Q: Here is the target, a DUF600 family protein from Gammaproteobacteria: MATLKEFVELVDHLIELTQEKTITWLREEAPSSLMINGSKVKHVYTTEYNNKNLRIYEELYKYYTDEDEYHWQNRTIIDFVDGEDSIFEFPQTSNSWDLLKAIQYRDVDIDGFMNDILKRK

And here is the starting design, an 86-residue minibinder: SPTYTQEEIGERVARIQEALAAHQAAAEAVAGGDEEARARLLTDADLKELITLTKQLLAQAKDRVYIHQLEQALNFLMGIIYKQKQ

Predicted complex (target, then binder):
Amino acid sequence: MATLKEFVELVDHLIELTQEKTITWLREEAPSSLMINGSKVKHVYTTEYNNKNLRIYEELYKYYTDEDEYHWQNRTIIDFVDGEDSIFEFPQTSNSWDLLKAIQYRDVDIDGFMNDILKRK
Amino acid sequence: SPTYTQEEIGERVARIQEALAAHQAAAEAVAGGDEEARARLLTDADLKELITLTKQLLAQAKDRVYIHQLEQALNFLMGIIYKQKQ
Repeated sequence: MATLKEFVELVDHLIELTQEKTITWLREEAPSSLMINGSKVKHVYTTEYNNKNLRIYEELYKYYTDEDEYHWQNRTIIDFVDGEDSIFEFPQTSNSWDLLKAIQYRDVDIDGFMNDILKRK
Repeated sequence: SPTYTQEEIGERVARIQEALAAHQAAAEAVAGGDEEARARLLTDADLKELITLTKQLLAQAKDRVYIHQLEQALNFLMGIIYKQKQ
């Protein structure tokens, strides 16, 4: 059984592959199944790597502190999927958010934007 | 208190999701003017039983897909209670 440390290493590896453009992520509208029970998800990122389909997204949900009070919280979810179905969800790791940020950096093309605005060569 | 296998947890997650989906559909129908749908809403006794079961399953779940689904279910159940208090 894979350990938490090994999942952290896997997520670090995915960050490296994303930064190097060895893997690319497709942005898709969130399937409705992720918004069951009041959770909010705007979009998901998917990629195929090593014959597996990976998905990462941010889930926003209400956290009820008692029957009269709640506040919004978020978490980053990484899972293996078959179509829209989650078949294995990664444990929560501190670097999952860093992977999401690396993906968003590529998706927005921050380097291209900065080059255009700052007239870099 | 009962002990559940991971397979038994998965079966009960599916049943809980069905019950919550049925409640949501009834609530939407009531909001749309179908007062007869009010009889299909979860009762206070149903909510208490589902919350208890969801917490019991969550304490024993190891598969993170089930854990995530049970956390969502508990959140939905607490949301029903929250709306009743408003």

Where do they meet?

A: The binder's fourth helix lies across a largely β-strand surface. Binder R64, V65 and H68 sit around target F88, E89 and P91, while binder M78, Y82 and K85 reach the region of target Y64, E67 and D68. All structures and binding effects here are computed estimates that await experimental confirmation.

Q: How would you describe the impact of the binder mutations R64V/Q72K?

A: Most likely very positive, by prediction. V64 keeps the arginine's contact with target P91 and trades E89 and F90 for the hydrophobic L4 and F7. Binder residue 72 leaves target N37 and E59 to form a salt bridge with E89, despite the target's positive R75 nearby. The pose also shifts, and neither mutation can take sole credit. This design becomes the incumbent, on which the next is built.

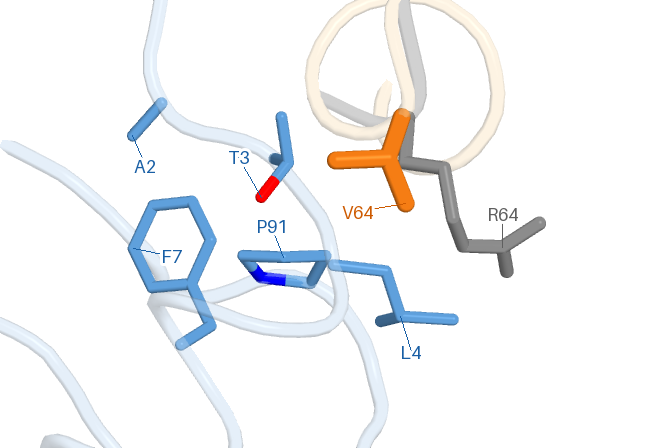
R64V near target L4, F7 and P91, with the old binder laid onto the new pose, the old side chain gray, the new orange and target residues blue. In every panel, a dashed line is a polar contact in that particular model; the description keeps to bonds found in a majority of the models.

Q: Does the binder attach better after V64L?

A: No, it is predicted to attach far less well. Valine rests against target L4, F7 and P91, whereas the leucine design has no reliable placement. Both are hydrophobic, so shape probably matters.

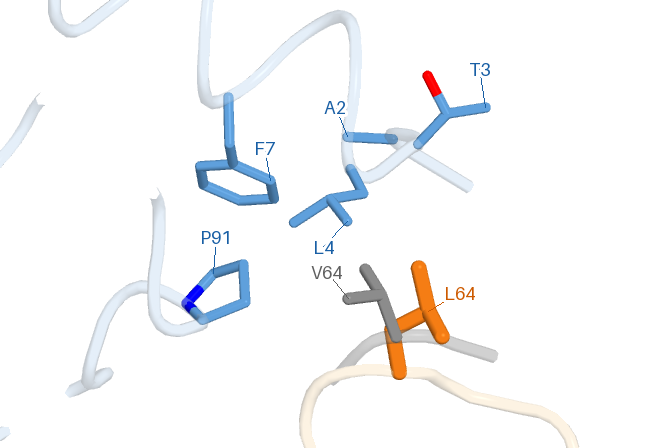
V64L beside target L4, F7 and P91.

Q: Is binding worse or better with V65F/H68L/N75F?

A: Much worse, as modelled. The mutations change V65, which touches target F7 and F88, and remove hydrogen bonds from H68 to target E89 and F90 and from N75 to target K62 and Y64. No dependable pose emerges, and the three effects cannot be separated.

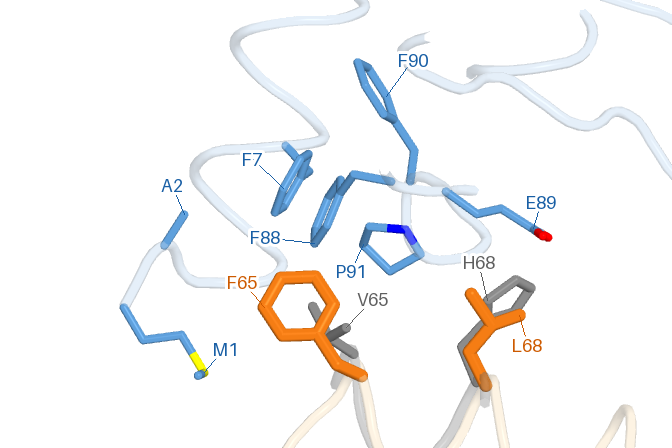
V65F/H68L near target F7, F88, E89 and P91.

Q: True or false: M78R would outperform the incumbent.

A: True, it is expected to bind better. Methionine lies against target Y64, D66 and E67. Arginine keeps the first two and adds a hydrogen bond to the Y64 backbone, and its positive charge plausibly suits this acidic stretch. M78R is carried forward.

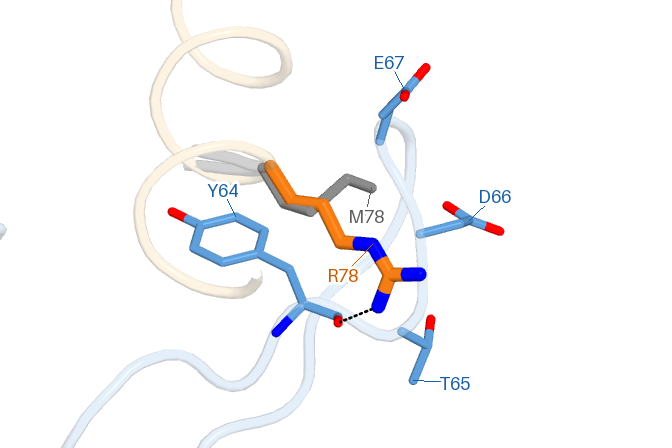
M78R beside target Y64, D66 and E67.

Q: Is N75S deleterious to binding?

A: Yes, severely so in the prediction. N75 hydrogen-bonds to the backbone of target K62 and Y64, and the serine design cannot be placed with confidence. Serine is probably too short to replace the amide.

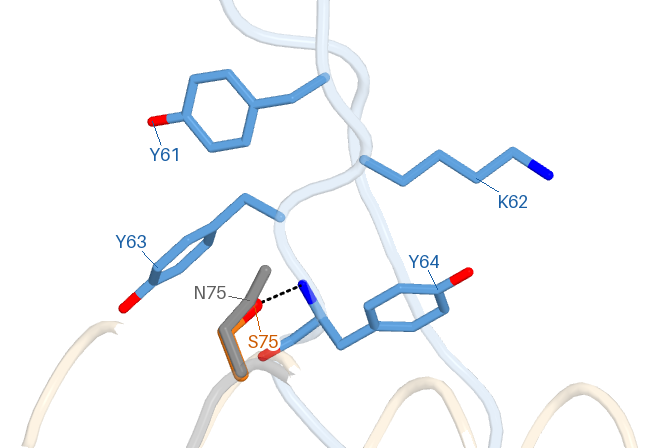
N75S beside target K62, Y63 and Y64.

Q: With D63S/K85H, would the complex be more or less stable?

A: Far less stable, as computed. Binder D63 touches target M1, and K85 forms a salt bridge with target D68. Mostly neutral histidine would probably weaken that pairing, but the new pose is uncertain and either mutation could be responsible.

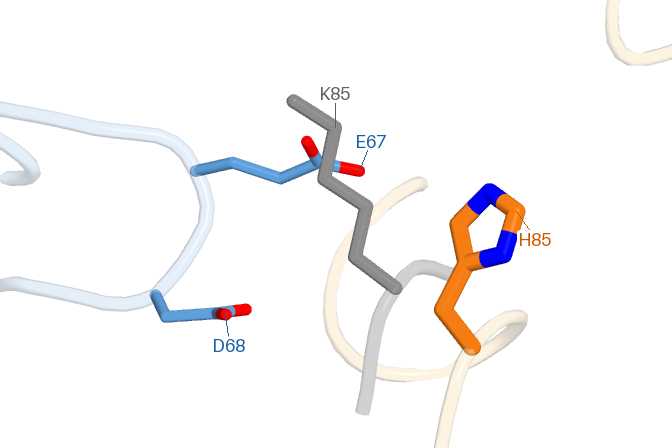
K85H near target E67 and D68.

Q: What impact does Q24M/H68R/K85A have?

A: A strongly negative one is predicted. In the incumbent, Q24 touches target I36, H68 hydrogen-bonds to target E89 and F90, and K85 pairs with target D68. Alanine cannot keep that pairing, but without a trustworthy pose the cause stays open.

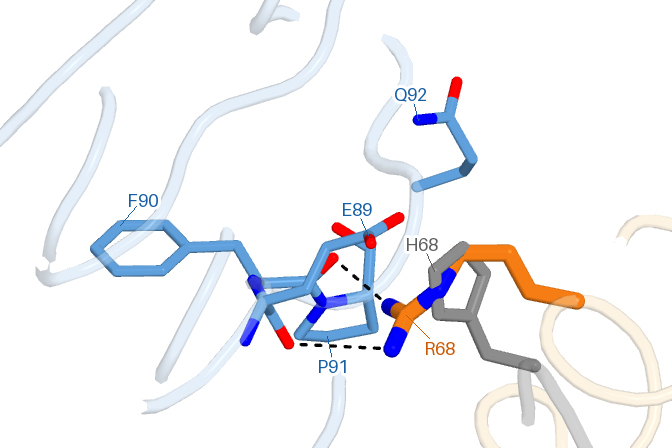
H68R beside target E89, F90 and P91.

Q: After Y82L, does the binder attach better than before?

A: No, its computed binding is far weaker. Leucine still meets target Y64, E67 and D68 but loses the tyrosine's contact with target Y70. The longer aromatic side chain may be needed to span both target tyrosines.

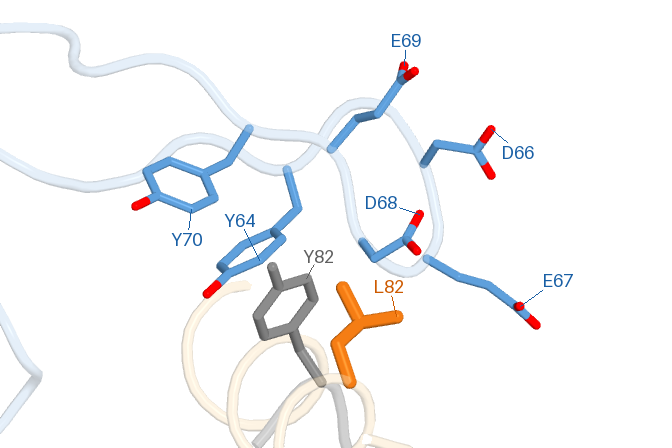
Y82L among target Y64, D68 and Y70.

Q: Is binding worse or better with N75E?

A: Far worse, by prediction. Glutamate gains a salt bridge with target R75 but gives up the backbone hydrogen bonds to target K62 and Y64. Unlike asparagine, its side chain cannot donate a hydrogen bond, and the new charge pair apparently does not compensate.

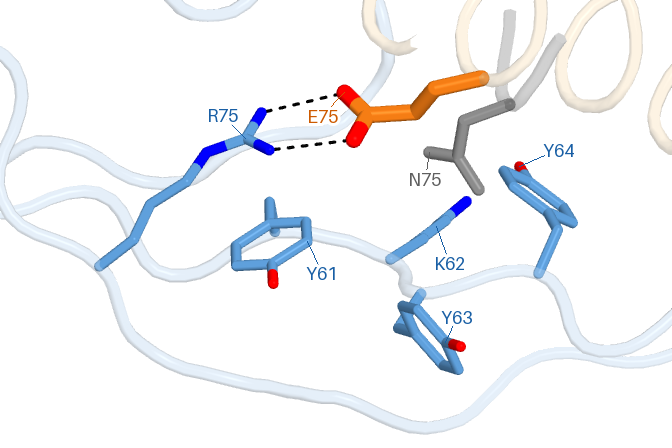
N75E near target K62, Y64 and R75.

Q: True or false: G79R/Y82N/K85I would outperform the incumbent.

A: False, it is expected to underperform badly, with no convincing pose. G79 only grazes target Y64, but the design also removes the Y82 ring from target Y64 and Y70 and the K85 charge from target D68. Any of the three changes may contribute.

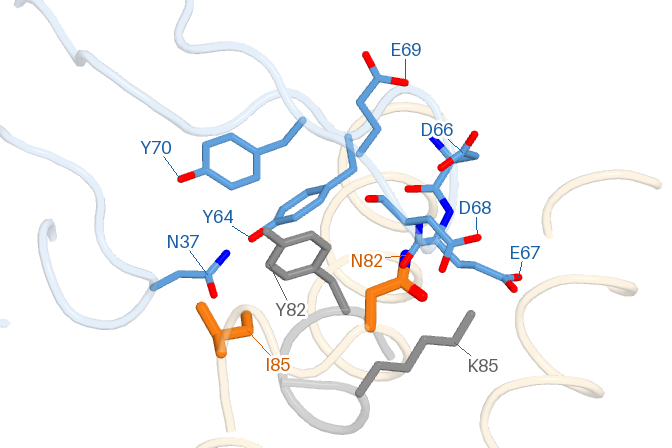
Y82N/K85I, laid onto the earlier design's pose, near target Y64, D68 and Y70.

Q: Is V64K deleterious?

A: Yes, predicted binding drops sharply and the placement becomes unreliable. A charged lysine probably suits the hydrophobic patch of target L4, F7 and P91 much less than valine does.

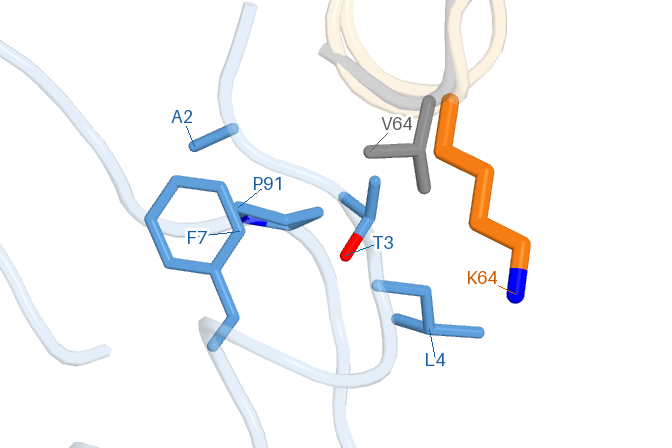
V64K, laid onto the earlier design's pose, beside target L4, F7 and P91.

Q: Would V64I/G79Y make the complex more or less stable?

A: Less stable, as modelled. Isoleucine keeps valine's partners and adds target T3. Where glycine hardly reaches the target, Y79 meets target N37 and Y64 and hydrogen-bonds to the I36 backbone. These added contacts do not explain the decline.

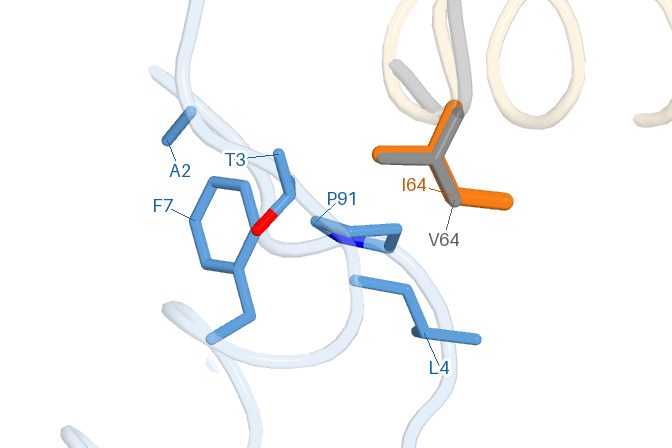
V64I among target T3, L4, F7 and P91.

Q: How would you describe the impact of V64Y/H68T/K85S?

A: Very negative, the predictions suggest. Binder Y64 still reaches target L4, F7 and P91 and adds A2 and T3, but binder V65 loses target F7 and F88. T68 and S85 make no lasting contact, so the histidine's hydrogen bonds and the lysine's salt bridge disappear too.

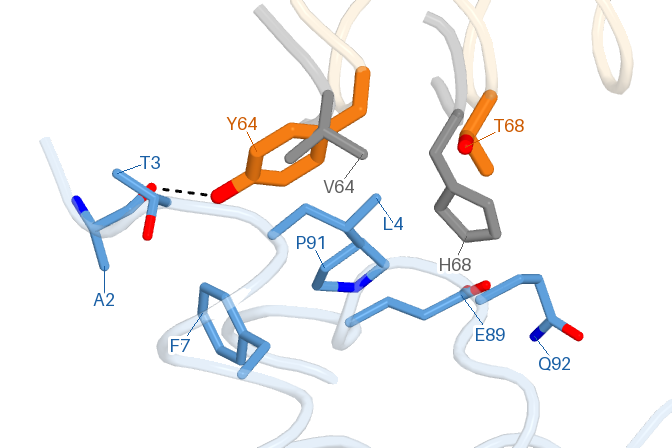
V64Y/H68T near target L4, F7, E89 and P91.

Q: Does the binder attach better after G79M/K83L/K85R?

A: Yes, it is predicted to attach better. M79 settles against target N37 and Y64, where glycine offers almost nothing. L83 loses the lysine's faint contact with those residues, and R85 keeps the salt bridge to target D68 while also resting against it. Binder K55 and R78 both gain salt bridges to target D66. The gain belongs to the set, and all three mutations join the incumbent.

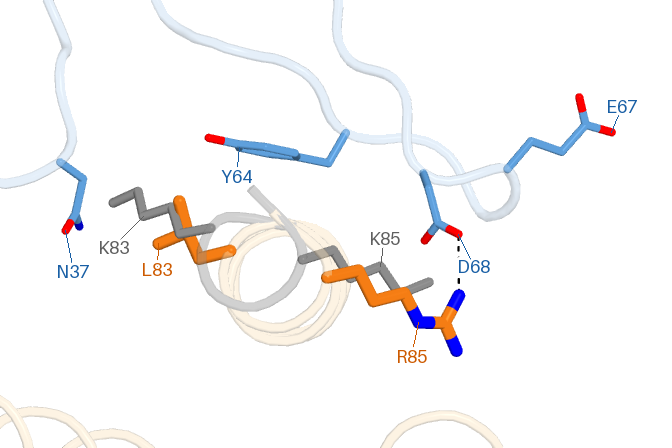
K83L/K85R near target N37, Y64 and D68.

Q: Is binding worse or better with Q24H/K72H/R78K?

A: Worse, as computed. H24 makes fuller contact with target I36, but H72 loses the salt bridge to target E89. K78 still pairs with target D66 yet lacks the hydrogen bond to the target's Y64 backbone. Either loss could matter.

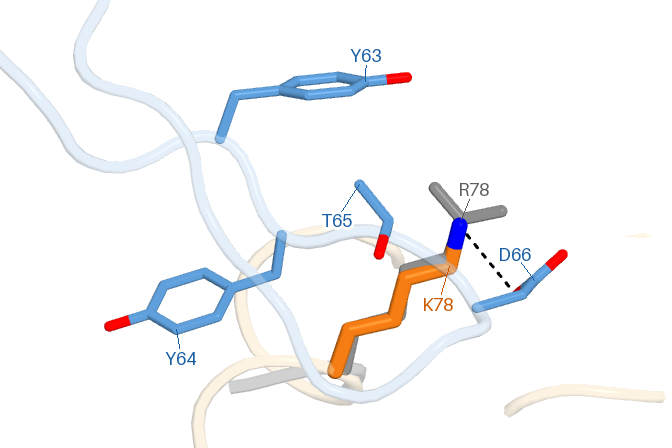
R78K beside target Y64, T65 and D66.

Q: True or false: Q24S/Y82L would outperform the incumbent.

A: False, it is predicted to fall far short, with no reliable pose. Q24 only brushes target I36 and N37, whereas Y82 lies against target Y64, D68, E69 and Y70. Given its earlier effect alone, Y82L is the likelier cause.

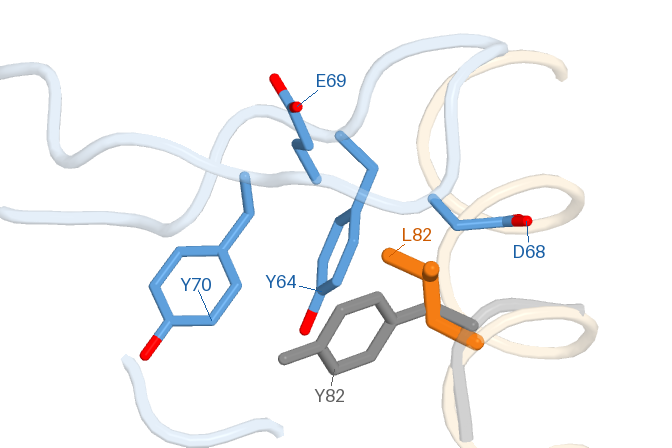
Y82L, laid onto the earlier design's pose, among target Y64, D68, E69 and Y70.

Q: Is R78E deleterious to binding?

A: Yes, it is expected to weaken binding. Glutamate still touches target Y64 and D66 but loses the backbone hydrogen bond, the salt bridge and the contact with target T65. Its negative charge probably repels D66.

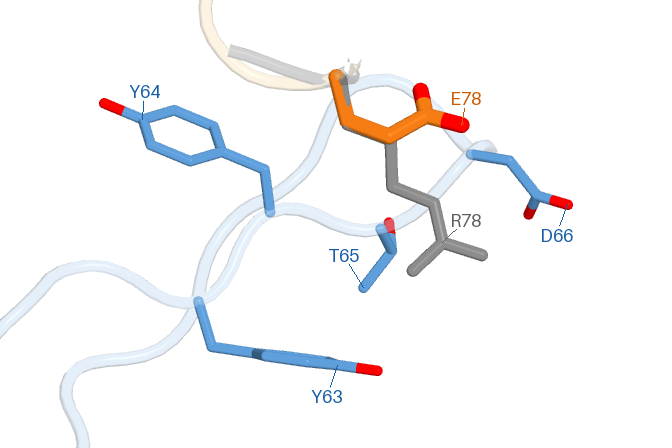
R78E beside target Y64, T65 and D66.

Q: Which design is best overall?

A: The one carrying R64V/Q72K/M78R/G79M/K83L/K85R. It has a confidently modelled interface and is predicted to bind far better than the start.

Its sequence is: SPTYTQEEIGERVARIQEALAAHQAAAEAVAGGDEEARARLLTDADLKELITLTKQLLAQAKDVVYIHQLEKALNFLRMIIYLQRQ

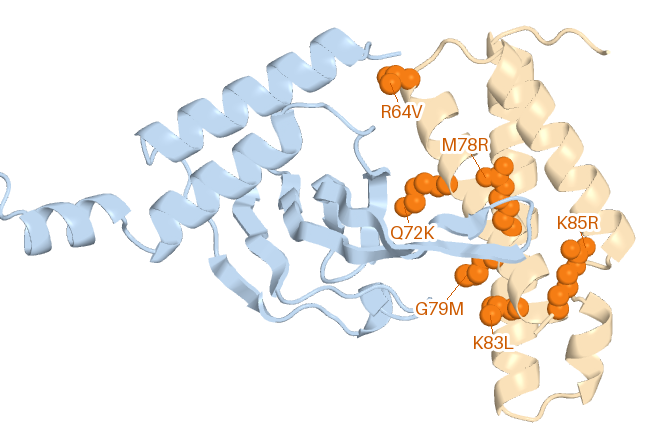
The whole final complex, with the target pale blue, the binder pale orange and side chains that differ from the start as orange spheres.

Q: What does this target want from a binder?

A: The predictions favor a helix that begins with compact hydrophobic side chains: V64 against target L4, F7 and P91, and V65 against target F7 and F88. In the middle they favor hydrogen bonding, from N75 to the target's K62 and Y64 backbone and from H68 to target E89 and F90. Farther along, M79 and aromatic Y82 lie against target Y64, with Y82 also reaching target Y70. Positive side chains match the target's acids: binder K72 with E89, binder K55 and R78 with D66, and binder R85 with D68.

The evidence is firmest at binder positions 64, 75, 78 and 82, where single mutations isolate the effect. There, the predictions argue against leucine or lysine at 64, serine or glutamate at 75, a negative charge at 78, and trading the ring for leucine at 82.